The target is dTDP-4-dehydrorhamnose 3,5-epimerase from Alteromonadales.

Target sequence: MSNPIAAEGLHLLQELEAAMRSRGLWSQTPPGAEALSSQAPFACDTLTFEQWLQFIFVPKLTALIEANEPLPGAMKILPMAQQSWRDTPDTQRVERVLARFDALYEEA

Starting nanobody, numbered sequentially along its chain: QVQLQESGGGLVQAGGSLRLSCVASGRGSLLPFVVWFRQAPGKERKFVAAILAALIEYAESVKGRFTISRDNAKNTVHLQMNSLKPEDTAVYYCHSMDFATKVHYWGKGTQVTVSS

Backbone model:
Amino acid sequence: MSNPIAAEGLHLLQELEAAMRSRGLWSQTPPGAEALSSQAPFACDTLTFEQWLQFIFVPKLTALIEANEPLPGAMKILPMAQQSWRDTPDTQRVERVLARFDALYEEA
Amino acid sequence: QVQLQESGGGLVQAGGSLRLSCVASGRGSLLPFVVWFRQAPGKERKFVAAILAALIEYAESVKGRFTISRDNAKNTVHLQMNSLKPEDTAVYYCHSMDFATKVHYWGKGTQVTVSS
Repeated sequence: MSNPIAAEGLHLLQELEAAMRSRGLWSQTPPGAEALSSQAPFACDTLTFEQWLQFIFVPKLTALIEANEPLPGAMKILPMAQQSWRDTPDTQRVERVLARFDALYEEA
Repeated sequence: QVQLQESGGGLVQAGGSLRLSCVASGRGSLLPFVVWFRQAPGKERKFVAAILAALIEYAESVKGRFTISRDNAKNTVHLQMNSLKPEDTAVYYCHSMDFATKVHYWGKGTQVTVSS
């Protein structure tokens, strides 16, 4: 039996990539090995938020969903985007997708 | 400006448990991204656990013993520390960062002491 939350999560990951590509936030070249080898968790100190989305968040979330593993906590990614892109114009489409992630994985 | 405050530290015997809390206050919450570090006397600050959105990462030395969690309603991140060992003795710091500016925010730390 398919898991409808997992199916929607994977769909939202596809929509996220499409929205990021459309806005020019999806890189065709991965960050250098030094940036990805950062000792900070999730390479948070060396990556921009859009690089973190593409190279850390999307692959890790895809792997968790495909393995049918529960997420470890409530997602709250839209505020990160709003903070990171406060001076970046025309990010509304991407932010709407991220808001849908927060709603899909919300817990009480 | 974000301010972080840790609490929950103390003295505990080996095998015991403590629950640390990190509360954020000020303009804008950075709670989607919180990292716990610890620093033993005379040593460098070391990574313990992180929560970033729904992703969680642990240092190998604490996996299975420590659990990080977030309470969005209280703007608080917790670190539940079980099966404590003397080598867990350190000042524990919570940390956050603004992704756009790369400005780092640190709490003042809370002492954890594990006696044998």

All structures, and all verdicts on whether a change helped, hurt or left binding alone, came from computation rather than measurement.

The first round tried Ala53→Gln in the nanobody's CDR2, which was predicted to weaken binding. The alanine had sat just within reach of the target's Trp52, Ala74, Lys76, Ile77 and Met80, and with glutamine the nanobody could not be placed reliably. A longer, polar side chain probably did not fit this confined, largely hydrophobic spot.

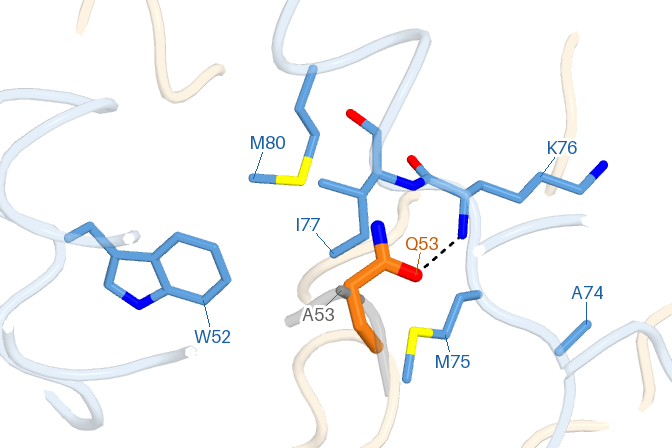
Ala53→Gln, with the old side chain gray, the new one orange, and target residues including Trp52, Ile77 and Met80 blue. The close-ups each come from a single predicted structure, whose polar contacts are dashed; the text goes by what most predictions agree on, which may be fewer bonds.

Round two returned to the starting design with Leu30→Gly + Asp98→Thr, and predicted binding was about the same. Leu30 in CDR1 and Asp98 in CDR3 had only grazed the target's Gln83. Glycine made no lasting contact, threonine kept the light touch, and the binder's Ala53 picked up target Met75. Neither replaced side chain seemed to contribute much at this stage, and the pair was set aside.

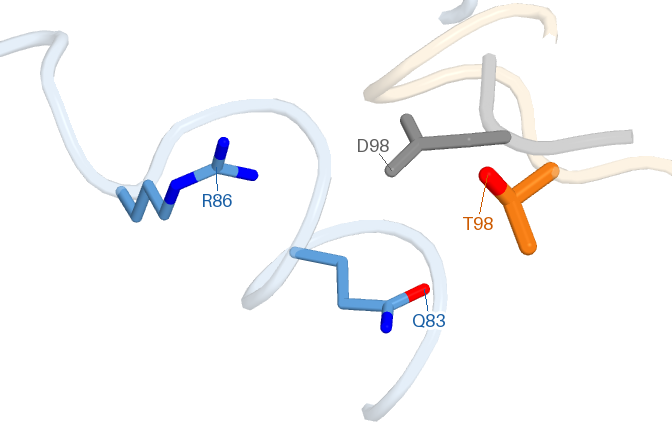
Asp98→Thr beside the target's Gln83 and Arg86.

Next came Met97→Val + Asp98→Thr in CDR3, predicted to be tolerated without any gain. Methionine had rested against the target's Cys44 and Asp45, whereas the shorter valine reached only Cys44. Threonine again brushed target Gln83. The lost contact carried no evident cost, and the starting design stayed in place.

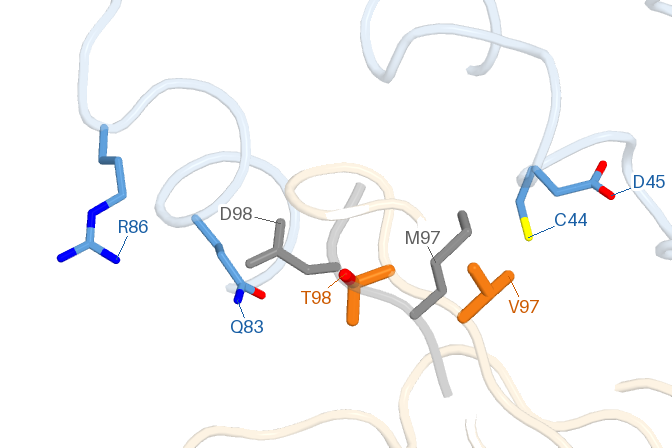
Met97→Val + Asp98→Thr with target residues Cys44, Asp45, Gln83 and Arg86.

With Glu57→Ser + Thr101→Leu in round four, the modelled interface deteriorated. Glu57 in CDR2 had lain against the target's Phe42, while Thr101 in CDR3 skimmed target Arg86. The variant had no dependable bound arrangement. Serine may have been too short to cover the aromatic ring, but either change could have been responsible.

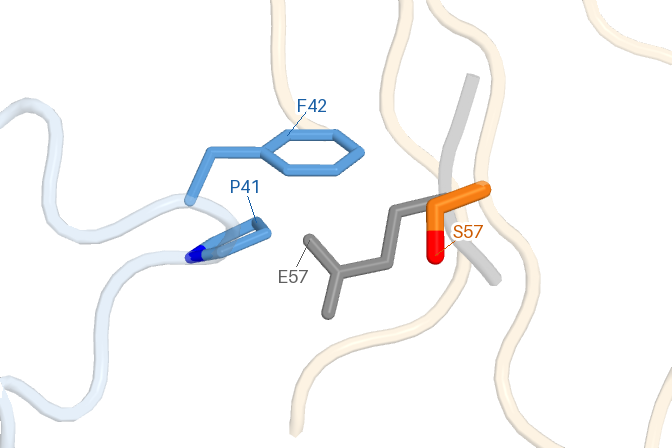
Glu57→Ser near the target's Pro41 and Phe42.

Round five made a single CDR3 change, Phe99→Leu, and the nanobody was predicted to bind more weakly. The phenylalanine had nestled among the target's Cys44, Thr48, Phe49, Trp52 and Met80, and no convincing complex emerged with leucine. Hydrophobicity alone was apparently insufficient, perhaps because a broad, flat ring better complements these aromatic and sulfur-containing neighbours.

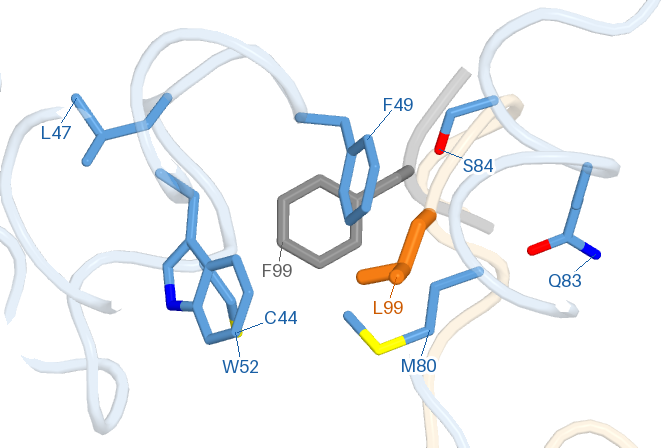
Phe99→Leu among target residues including Cys44, Phe49, Trp52 and Met80.

Ala53→Tyr + Ala100→Ser followed and was predicted to be severely damaging. The binder's Ala53 had been close to target Trp52, Ile77 and Met80, and Ala100 in CDR3 had touched target Ser84. The variant's placement was too uncertain to read contacts from. Given the glutamine result, crowding at position 53 was the likelier cause, although serine was not tested alone.

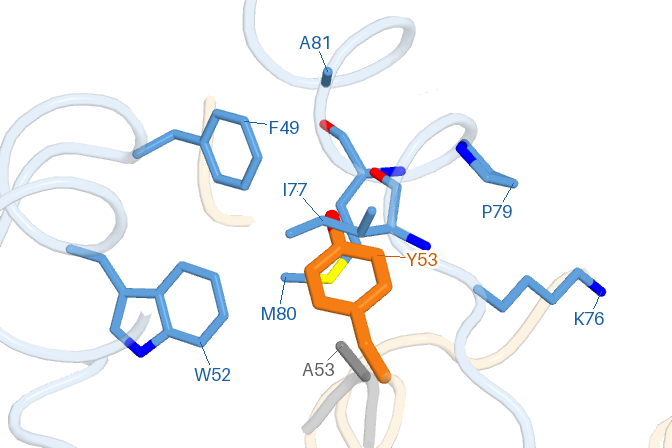
Ala53→Tyr, laid onto the earlier design's pose, near the target's Trp52, Lys76, Ile77 and Met80.

In round seven, Val35→Tyr + Phe99→Tyr left predicted binding essentially unchanged. In CDR1, Tyr35 kept valine's contact with target Pro41 and added Cys44. Tyr99 retained only Phe49 of its former target partners but formed a backbone hydrogen bond to Gln83. Target Met80 also lost the binder's Leu52 and gained its Phe33. Gains and losses may have cancelled, and the starting nanobody remained the best design so far.

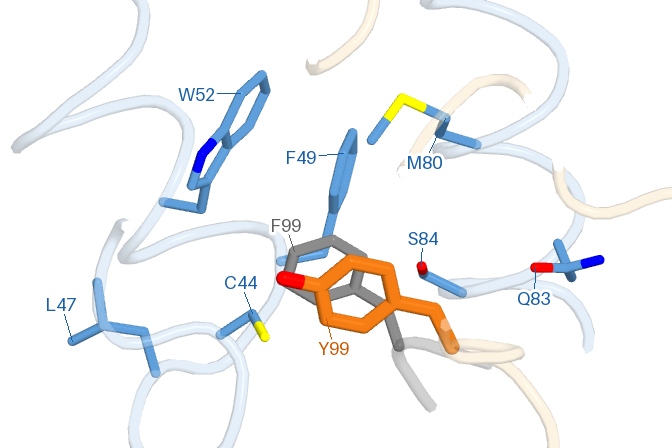
Phe99→Tyr with the target's Phe49, Trp52, Met80 and Gln83.

Round eight tried Leu52→Ala in CDR2, and the modelled interface improved. Leucine had contacted the target's Phe42, Trp52 and Met80, and alanine gave up Met80. Meanwhile, the binder's Ala53 settled against target Ile77, and its Ala54 formed a backbone-to-backbone hydrogen bond with target Gly73. Removing bulk seems to have let the loop sit closer. This became the best design so far.

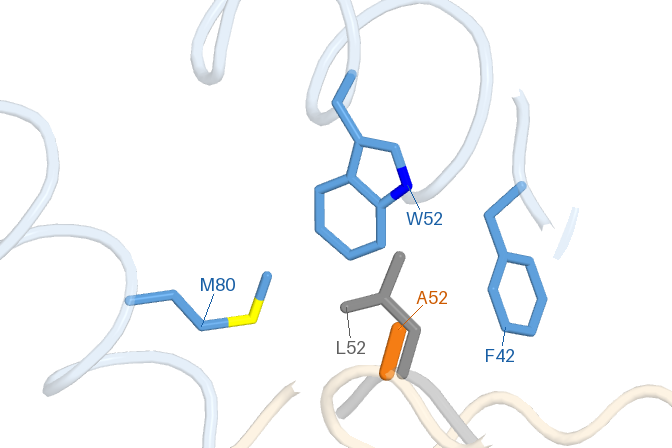
Leu52→Ala facing the target's Phe42, Trp52 and Met80.

On that background, Leu55→Phe + Asp98→Ser was predicted to weaken binding. In CDR2, phenylalanine kept leucine's contacts with target Phe42, Phe57 and Lys60 and added Trp52, Leu61 and Leu64, though the binder's Ala52 lost target Trp52. By now Asp98 had been leaning on target Gln83 and forming a salt bridge with Arg86, and serine did neither. The lost charge pair, or displacement of CDR2 by the ring, may have outweighed the extra packing.

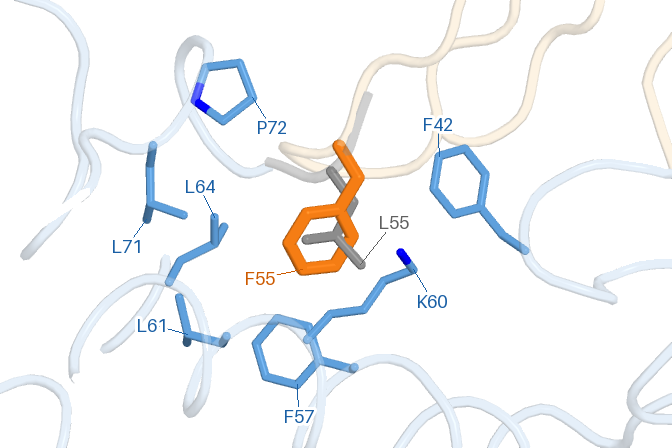
Leu55→Phe among target residues including Phe42, Phe57, Lys60 and Leu64.

Round ten introduced Phe33→Leu + Ala100→Leu, and the nanobody was predicted to bind more tightly. Leu33 in CDR1 preserved the contact with target Cys44, while Leu100 kept target Ser84 and extended to Arg86. Leucine can lie along the hydrocarbon portion of an arginine, a plausible benefit, though the two changes could not be separated. Both were carried forward alongside Ala52.

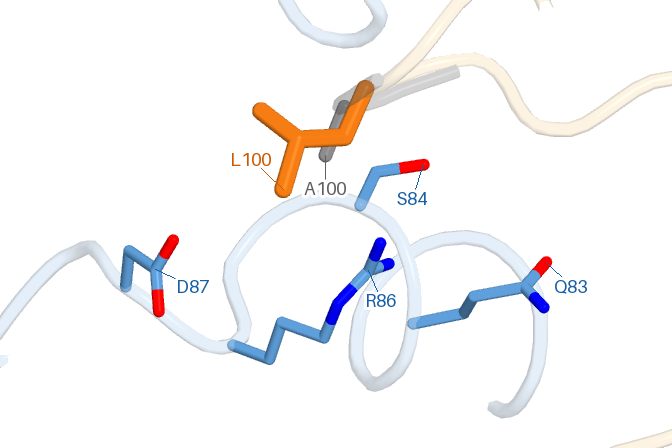
Ala100→Leu beside the target's Gln83, Ser84, Arg86 and Asp87.

After Ala53→Lys + Leu100→Tyr, predicted binding was much weaker. The binder's Ala53 had been tucked against target Ile77, and its Leu100 against target Ser84 and Arg86, but the variant yielded no trustworthy binding geometry. Burying a long, charged lysine in a tight space would be costly, consistent with the other substitutions at 53, although tyrosine may have contributed.

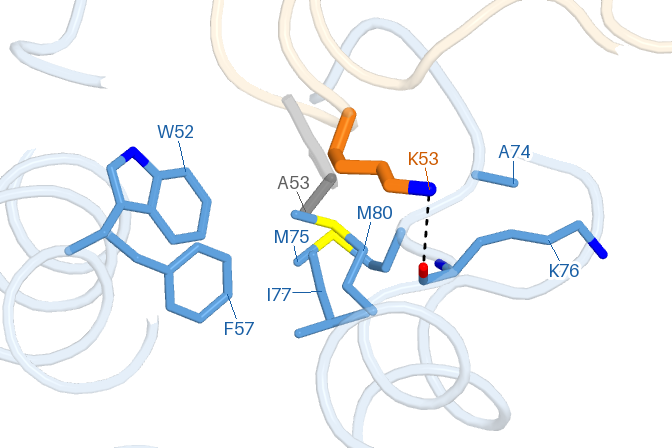
Ala53→Lys with target residues including Trp52, Phe57, Ile77 and Met80.

Round twelve's Lys102→Asn in CDR3 was predicted to be roughly neutral. Lysine had hydrogen-bonded to the target backbone at Cys44 and Leu47, whereas asparagine only brushed Asp45. The binder's Leu100 gained a contact with target Asp87. The lysine's bonds may have been worth little, as often happens where water competes, but without a gain the change was dropped.

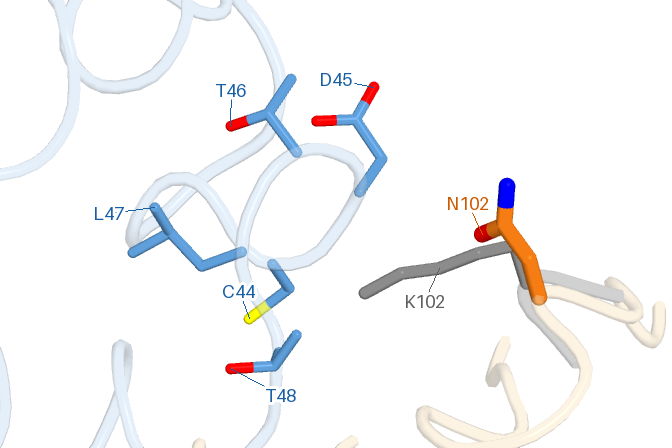
Lys102→Asn alongside the target loop from Cys44 to Thr48.

Pro32→Leu + Leu100→Ala came next, and predicted binding held about level. In CDR1, Leu32 added target Pro79 to proline's contacts with Lys76 and Met80, while the binder's Ala100 kept target Ser84 but lost Arg86. Elsewhere, binder Glu57 gained a salt bridge with target Lys60, binder Arg27 approached the like-charged target Arg86, and CDR3 shed further contacts. These shifts apparently balanced, and the pair was not kept.

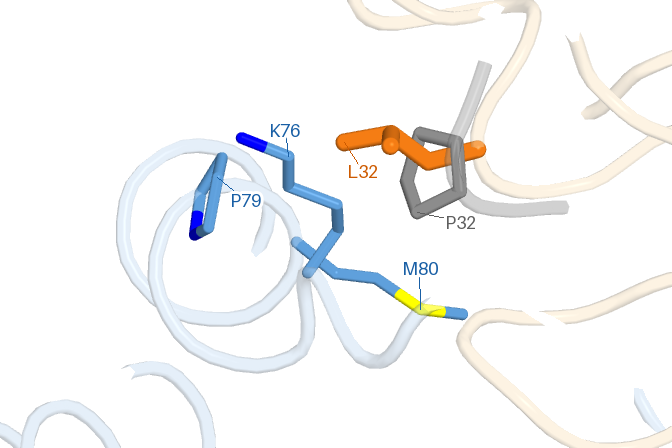
Pro32→Leu next to the target's Lys76, Pro79 and Met80.

In round fourteen, Val35→Asn + Met97→Ile was predicted to be advantageous. Both residues kept their predecessors' target partners, Pro41 for Asn35 and Cys44 and Asp45 for Ile97. The binder's Asp98 exchanged simple packing against target Gln83 for a hydrogen bond. That may have helped, but the contacts did not clearly explain the gain or show which change caused it. This became the best design so far.

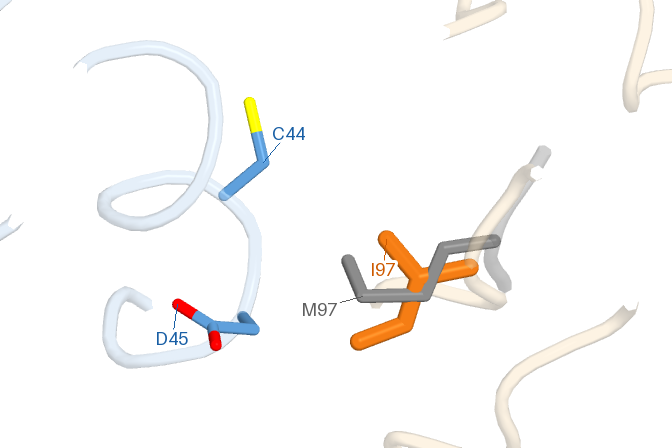
Met97→Ile against the target's Cys44 and Asp45.

Round fifteen tested Phe99→Tyr + Leu100→Thr, and the modelled interface deteriorated. Tyrosine kept most of phenylalanine's target neighbours but lost Thr48. Threonine traded leucine's contact with target Arg86 for a hydrogen bond to the Ser84 backbone. The binder's Ser29, Leu33 and Leu55 also came away from target Gln83, Cys44 and Trp52, respectively, suggesting that the pair unsettled the other loops.

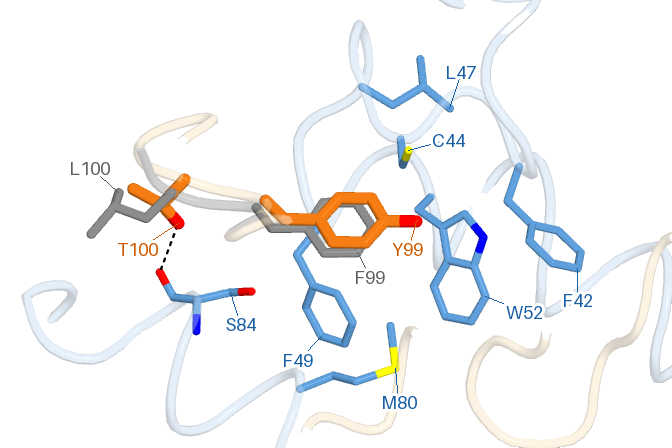
Phe99→Tyr + Leu100→Thr with the target's Cys44, Phe49, Trp52, Met80 and Ser84.

With Pro32→Gly + Leu100→Ala, the nanobody was predicted to bind more weakly. Glycine scarcely reached target Lys76 and Met80, where proline had rested, and alanine touched target Ser84 instead of Arg86. Binder Ala53 gained target Phe57, but binder Leu55 lost both that residue and Trp52, and framework Asn72 lost target Lys76. Glycine may have cost CDR1 both packing and rigidity, though it was not tested alone.

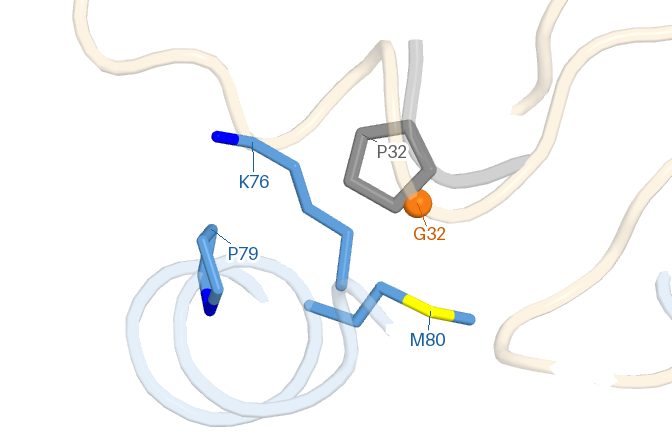
Pro32→Gly near the target's Lys76, Pro79 and Met80.

The best design overall came from round fourteen. It carried Phe33→Leu + Val35→Asn + Leu52→Ala + Met97→Ile + Ala100→Leu and was predicted to bind far more tightly than the starting nanobody, with a confidently modelled interface.

Final sequence: QVQLQESGGGLVQAGGSLRLSCVASGRGSLLPLVNWFRQAPGKERKFVAAIAAALIEYAESVKGRFTISRDNAKNTVHLQMNSLKPEDTAVYYCHSIDFLTKVHYWGKGTQVTVSS

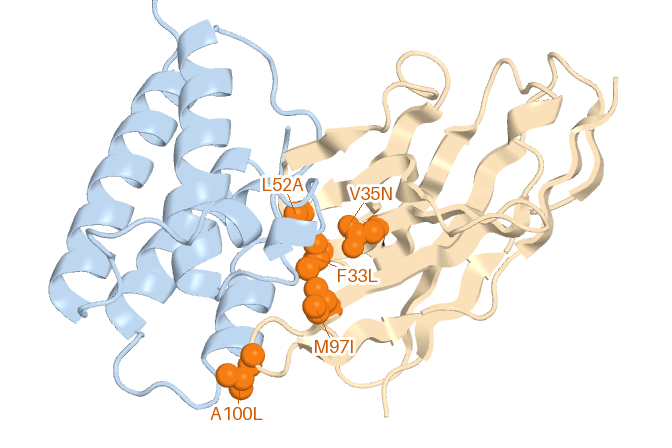
The final complex, with the target pale blue, the binder pale orange and side chains that differ from the start as orange spheres.

For this target, the predictions favor a binder that fits closely over the hydrophobic surface around its Phe49, Trp52, Phe57 and Met80. In CDR3, that means phenylalanine at 99. In CDR2, it means alanines at 52 and 53, which appear to let the backbone reach target Gly73, with leucine at 55. In CDR1, position 32 seems to need a nonpolar side chain such as proline or leucine to cover target Lys76 and Met80.

Around that core, the favored design pairs binder Asp98 with target Gln83 and Arg86 and uses aliphatic residues at 33, 97 and 100, plus asparagine at 35, although this evidence comes from paired changes. The hydrogen bonds of binder Lys102 look dispensable. The predictions argue against enlarging position 53 or removing the ring at 99, and more tentatively against glycine at 32. Extra contacts did not reliably mean stronger predicted binding, and the only change that helped on its own made a side chain smaller.